# Shaping a nanobody against a PASTA domain

A tyrosine, offering both a flat ring and a hydrogen-bonding hydroxyl, sits on a strand just beyond a glycine-rich loop. It is the landmark of this site on our target, a PASTA domain-containing protein from Nocardioides. The binder is a 125-residue nanobody. All structures and binding effects here are computed, not measured.

Target sequence: MSKGPELVEVPGVRAQGVDAARAQLESLGFVVQVENISDYLGLGYVFRTDPGAGELVPKGSTITLFLV

Starting nanobody: QVQLQESGGGTVQPGGSLKLSCSAAPELAFRIYPFGWFRQAPGQEREFVAGISQNGDKTYYADSVKGRFTISRDNAMNAVYLQMNSVKAEDTAVYYCAADRWTGSYSDYSGKGYWGQGTQVTVSS

Numbering runs sequentially along each chain, rather than following an antibody scheme. Each variant makes substitutions in the running best nanobody and is compared with it.

## W102I and G104S

In the binder's CDR3 loop, Trp102 rests against target Val18, Val34, Gly44 and Leu67, and its backbone hydrogen-bonds to Tyr40 and Gly42. Binder Gly104 has no lasting contact. Does binding go down with isoleucine and serine in their places?

Yes, predicted binding goes down. Ile102 only grazes target Gly42 and Leu43, Ser104 finds no partner, and binder Gly113 loses its backbone hydrogen bond to target Tyr45.

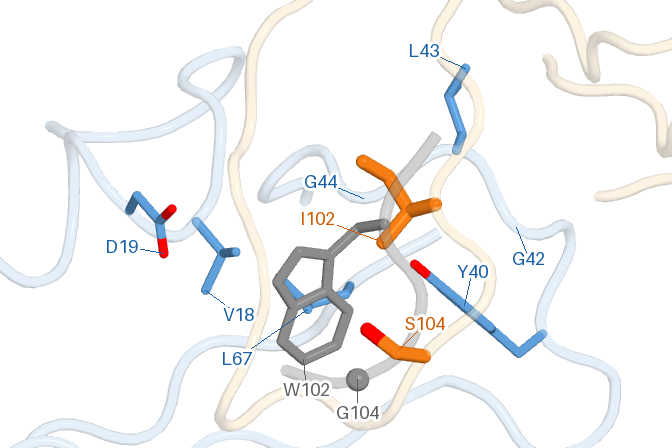
W102I and G104S, with old side chains gray, new ones orange and target residues, including Val18, Tyr40 and Gly42, blue. These views use one predicted model apiece and draw its polar contacts as dashes; the description keeps to bonds found in a majority of the models.

## W102I

What is the outcome of changing only Trp102, with its broad contacts, to isoleucine?

A predicted reduction. Ile102 touches target Gly44 but makes neither backbone hydrogen bond. Its side chain branches close to the backbone, which may hold the loop in an unsuitable shape.

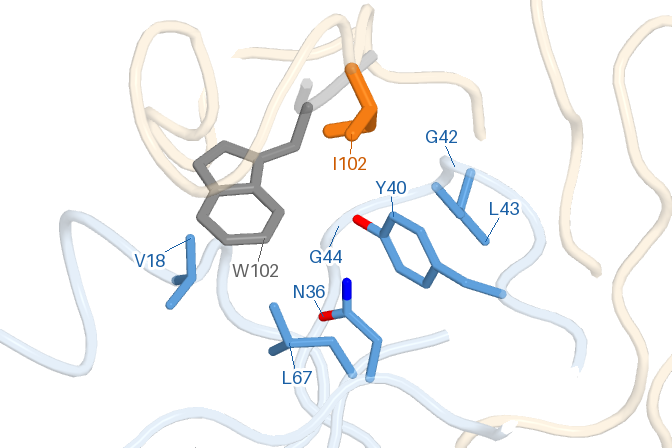
W102I beside target Tyr40, Gly42 and Gly44.

## G36R

Gly36 in CDR1 brushes target Leu43. Which way does binding move with arginine here?

Sharply downward, in the prediction, and no reliable bound arrangement emerges. There is probably no room for a long, charged side chain.

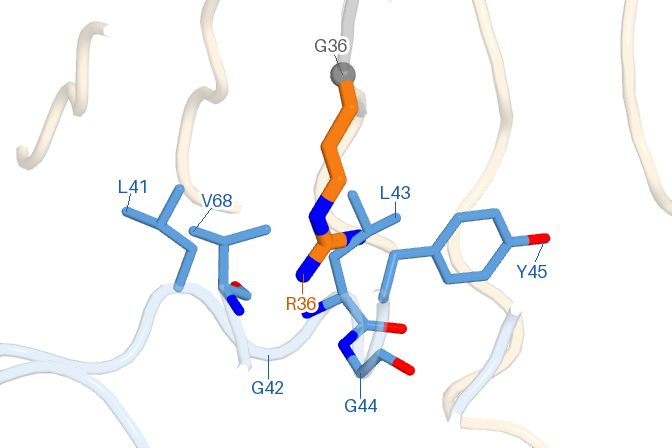
G36R laid onto the earlier design's pose, near target Leu43 and Tyr45.

## Y60V and S110Y

Tyr60 in CDR2 lies against target Ile37, Leu41, Phe47 and Val68, while Ser110 in CDR3 skims target Asp19. Should valine at 60 with tyrosine at 110 be avoided?

Not necessarily; the pair is predicted to be neutral, though it is not kept. Val60 still reaches target Leu41 and Val68, perhaps covering enough of this hydrophobic patch, and Tyr110 stays peripheral.

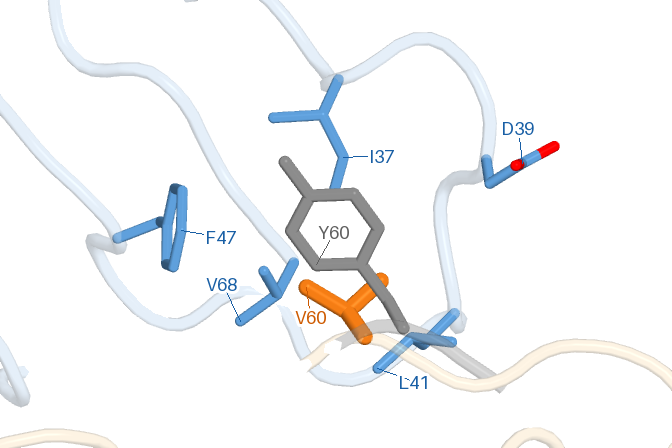
Y60V among target Ile37, Leu41, Phe47 and Val68.

## G36R and G111L

Arginine again replaces Gly36 near target Leu43, and leucine replaces CDR3's Gly111, which shares a backbone hydrogen bond with target Gly17. How does this variant compare with the running best?

It is expected to underperform badly, with no dependable placement on the target. G36R does that alone, so the leucine's effect is unknown.

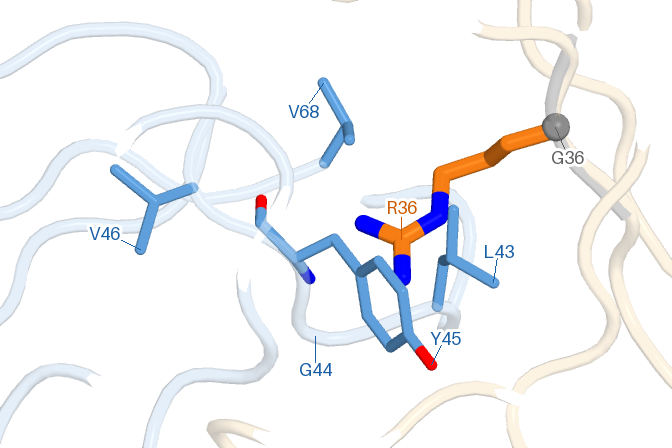
G36R from this variant, overlaid on the earlier pose near target Leu43 and Tyr45.

## A98M and A99F

Both CDR3 alanines lightly touch target Leu43 and Tyr45. Is the binder improved by methionine and phenylalanine?

It appears not; modelled binding worsens. Met98 meets target Tyr45, but Phe99 makes no stable contact, and framework Phe38 loses target Leu43 and Tyr45. The added bulk may disturb existing packing.

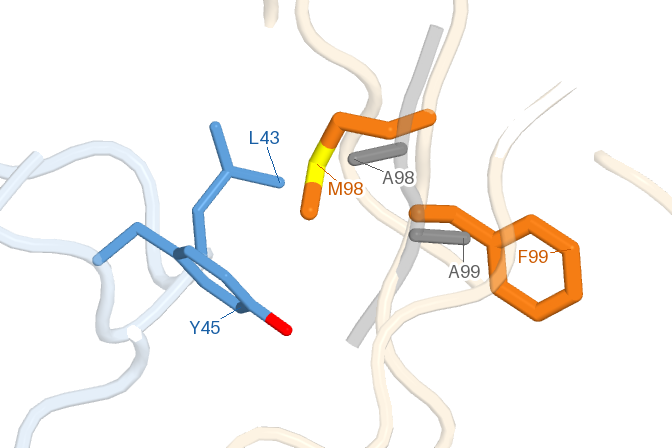
A98M and A99F beside target Leu43 and Tyr45.

## G51I and D100E

Gly51 in CDR2 grazes target Leu41, and Asp100 in CDR3 leans on target Tyr45. Does binding fall with isoleucine at 51 and glutamate at 100?

Yes, it is predicted to fall steeply, leaving no trustworthy complex. Crowding at 51 is plausible, but the two effects cannot be separated.

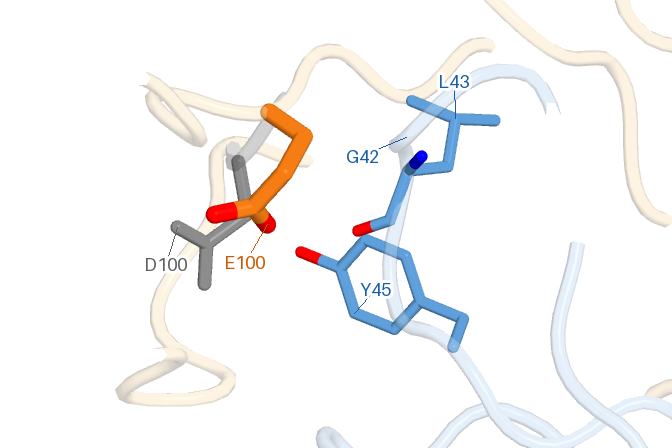
D100E near target Gly42, Leu43 and Tyr45.

## G51N and K58L

In CDR2, Gly51, beside target Leu41, becomes asparagine, and Lys58, which contacts target Asp39, becomes leucine. What happens to binding?

A large computed reduction, with the binder's placement uncertain. Crowding at 51 or the loss of a positive charge near the aspartate could be responsible.

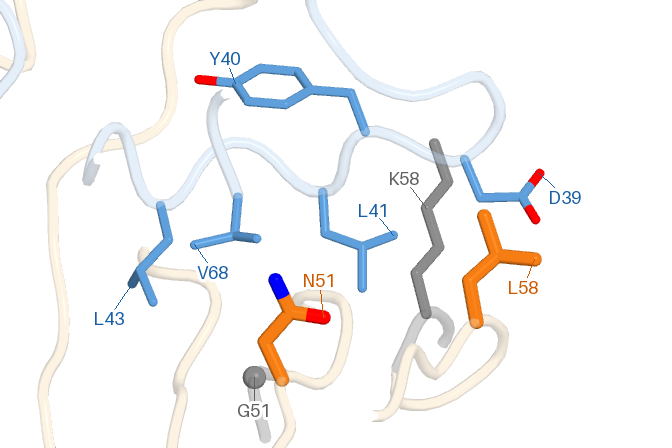
K58L and G51N near target Asp39 and Leu41.

## R101K

Arg101 in CDR3 makes glancing contact with target Gly42 and Leu43. Where does lysine move binding?

Nowhere; the prediction stays about flat. Lysine keeps the charge and the same faint contacts, which probably explains it. The starting design remains the running best.

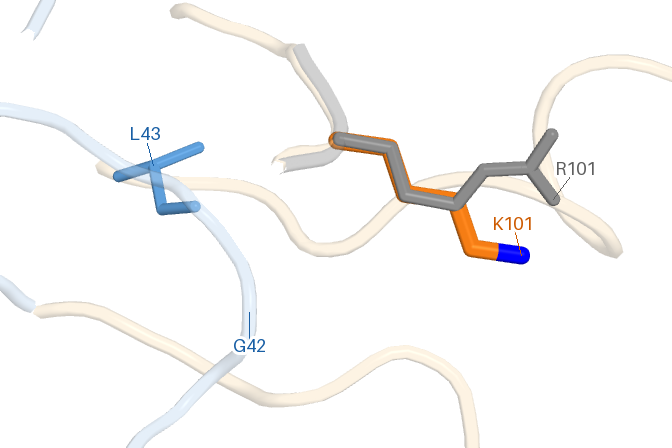
R101K beside target Gly42 and Leu43.

## D100R and W102I

Asp100, resting on target Tyr45, becomes arginine, while Trp102, bonded through its backbone to target Tyr40 and Gly42, becomes isoleucine. Should this pair be avoided?

No, it boosts predicted binding, and both substitutions are carried forward. Arg100 forms a salt bridge with target Asp19, hydrogen-bonds to the backbone of Leu43 and Gly44, and lies along Leu43 and Tyr45. Binder Tyr109 also gains contacts with target Val34, Asn36 and Leu67.

Ile102 again touches only target Gly44. Since W102I alone is a setback, the credit appears to belong to arginine, whose long, positively charged side chain can reach an acid that aspartate would repel.

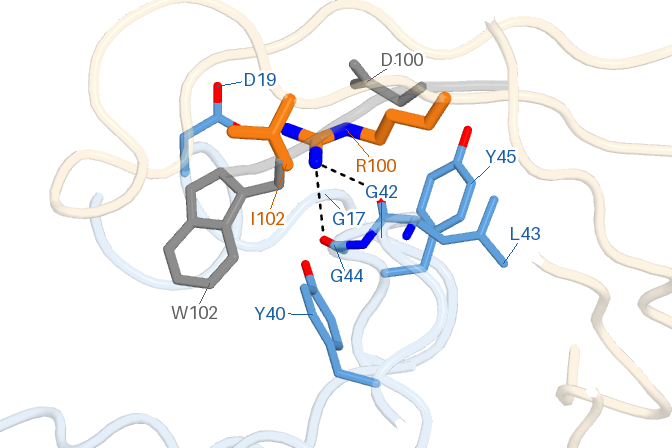
D100R and W102I with target Asp19, Leu43, Gly44 and Tyr45.

## S110K

Binder Ser110 just reaches target Asp19. How does lysine here compare with the new running best?

It is predicted to roughly match it, and is not kept. Lys110 hardly engages the aspartate either, suggesting that a nearby opposite charge is not enough.

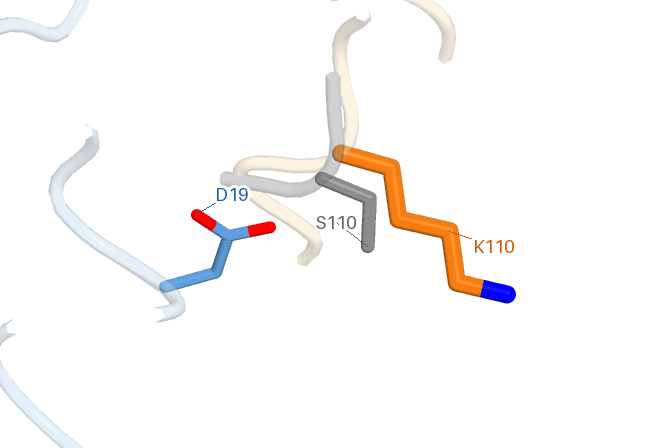
S110K near target Asp19.

## G113L

Gly113, late in CDR3, sits lightly against target Tyr45. Does leucine improve the binder?

It appears not; predicted binding is far worse. Leu113 presses against the tyrosine, but binder Arg100 loses its salt bridge, and framework Phe38 and Arg46 leave target Ala15. Despite some new CDR3 contacts, the side chain seems to wedge the interface out of position.

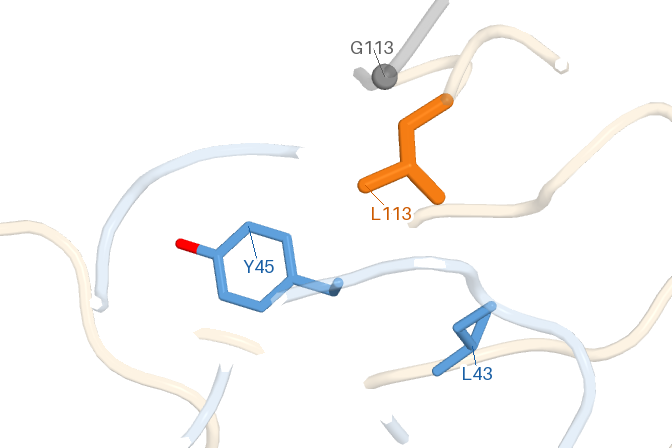
G113L beside target Leu43 and Tyr45.

## I102S

Binder Ile102 rests on target Gly44. Does binding go down when it becomes serine?

No, predicted binding goes up instead, and this becomes the running best. Ser102 recovers the backbone hydrogen bonds to target Tyr40 and Gly42, and binder Ala98 settles against target Tyr45. Tryptophan and serine both allow these bonds while isoleucine does not, so backbone geometry probably matters more here than size.

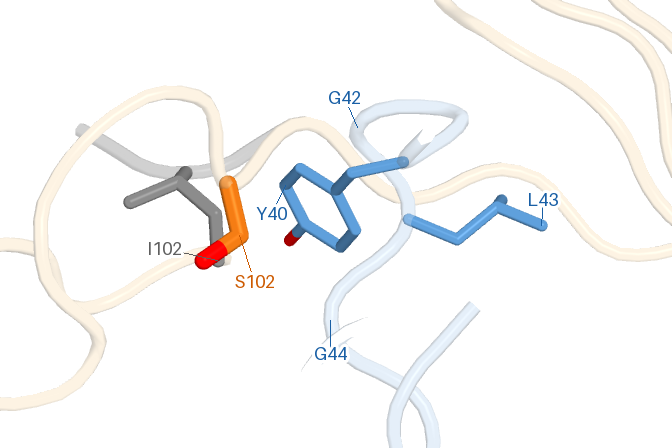
I102S beside target Tyr40, Gly42 and Gly44.

## R101S and G113Y

Binder Arg101 grazes target Gly42, and binder Gly113 grazes target Tyr45. What comes of serine at 101 and tyrosine at 113?

A large reduction in modelled binding. Ser101 has no steady partner. Tyr113 contacts target Gly17, Gly44 and Tyr45, but binder Arg100 loses its salt bridge and its bonds to the target backbone. The resemblance to G113L suggests crowding at 113, though R101S may contribute.

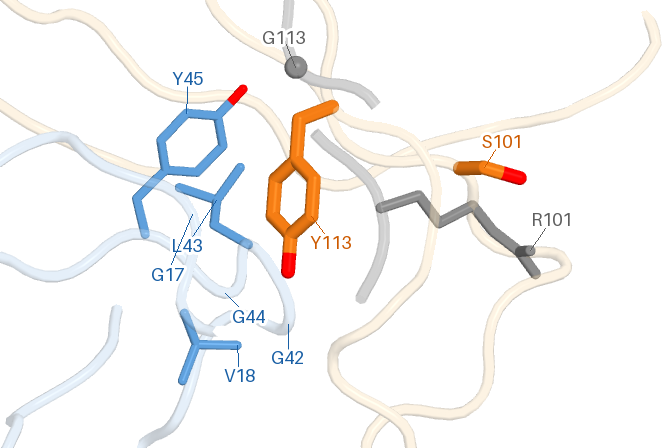
G113Y and R101S with target Gly17, Gly42, Gly44 and Tyr45.

## Y60W and R100W

Binder Tyr60 covers the hydrophobic patch around target Phe47, and binder Arg100 bridges to target Asp19. Which direction does binding take with tryptophan at both?

Far downward, by the prediction, with no convincing bound structure. Tryptophan cannot make the salt bridge and may be too large at 60, but neither change is tested alone.

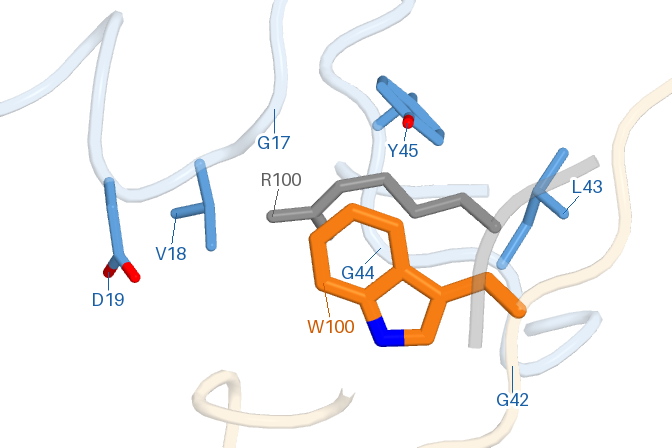
R100W near target Asp19, Leu43 and Tyr45.

## G51S and R100H

Serine replaces Gly51 beside target Leu41, and histidine replaces Arg100, the partner of target Asp19. Is this a pair to avoid?

Yes, expected binding drops heavily, and the complex cannot be modelled reliably. Histidine is shorter than arginine and mostly uncharged, and even serine may crowd position 51. Either could explain the loss.

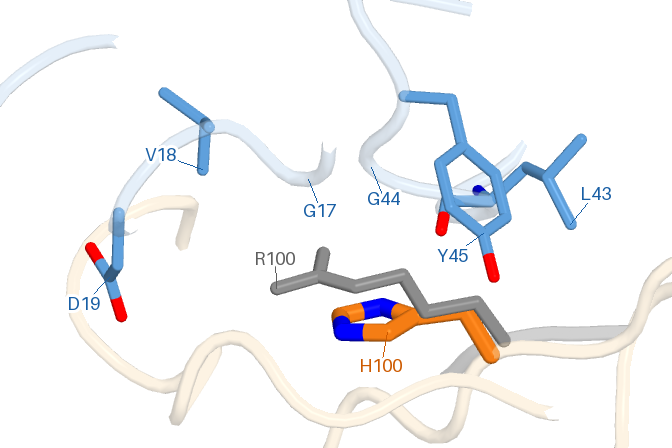
R100H near target Asp19, Gly44 and Tyr45.

## What this target wants from a binder

The overall best design carries D100R and W102S, and is predicted to bind far better than the start, with a confidently modelled interface.

Final sequence: QVQLQESGGGTVQPGGSLKLSCSAAPELAFRIYPFGWFRQAPGQEREFVAGISQNGDKTYYADSVKGRFTISRDNAMNAVYLQMNSVKAEDTAVYYCAARRSTGSYSDYSGKGYWGQGTQVTVSS

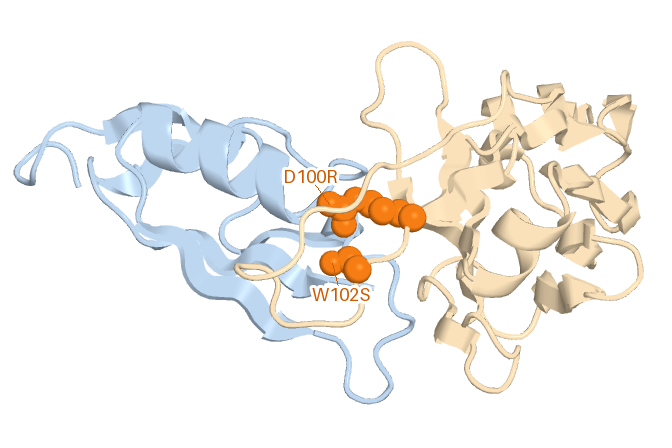
The final complex, with the target pale blue, the binder pale orange and the changed side chains, Arg100 and Ser102, as orange spheres.

The predictions favor arginine at binder position 100, where one side chain links target Asp19, the backbone of Leu43 and Gly44, and Tyr45. At 102 they favor a residue such as serine that lets the backbone bond to target Tyr40 and Gly42.

Around this core, binder Phe38, Ala98 and Trp115 surround target Tyr45, and binder Pro34 meets target Gly42 and Leu43. The binder's aromatic Phe48 and Tyr60 cover target Phe47 and Val68, although valine appears tolerated at 60. Charged residues complete the interface: binder Glu45 pairs with target Arg14, and binder Lys58 lies against target Asp39. The changes tried at 101 and 110 offer no gain.

The predictions argue against isoleucine at 102, paired bulky residues at 98 and 99, and large side chains in place of Gly36 or Gly113. Gly51 also looks worth keeping, though it is never changed alone. Extra contact with target Tyr45 appears to be a poor trade whenever it costs the salt bridge to Asp19.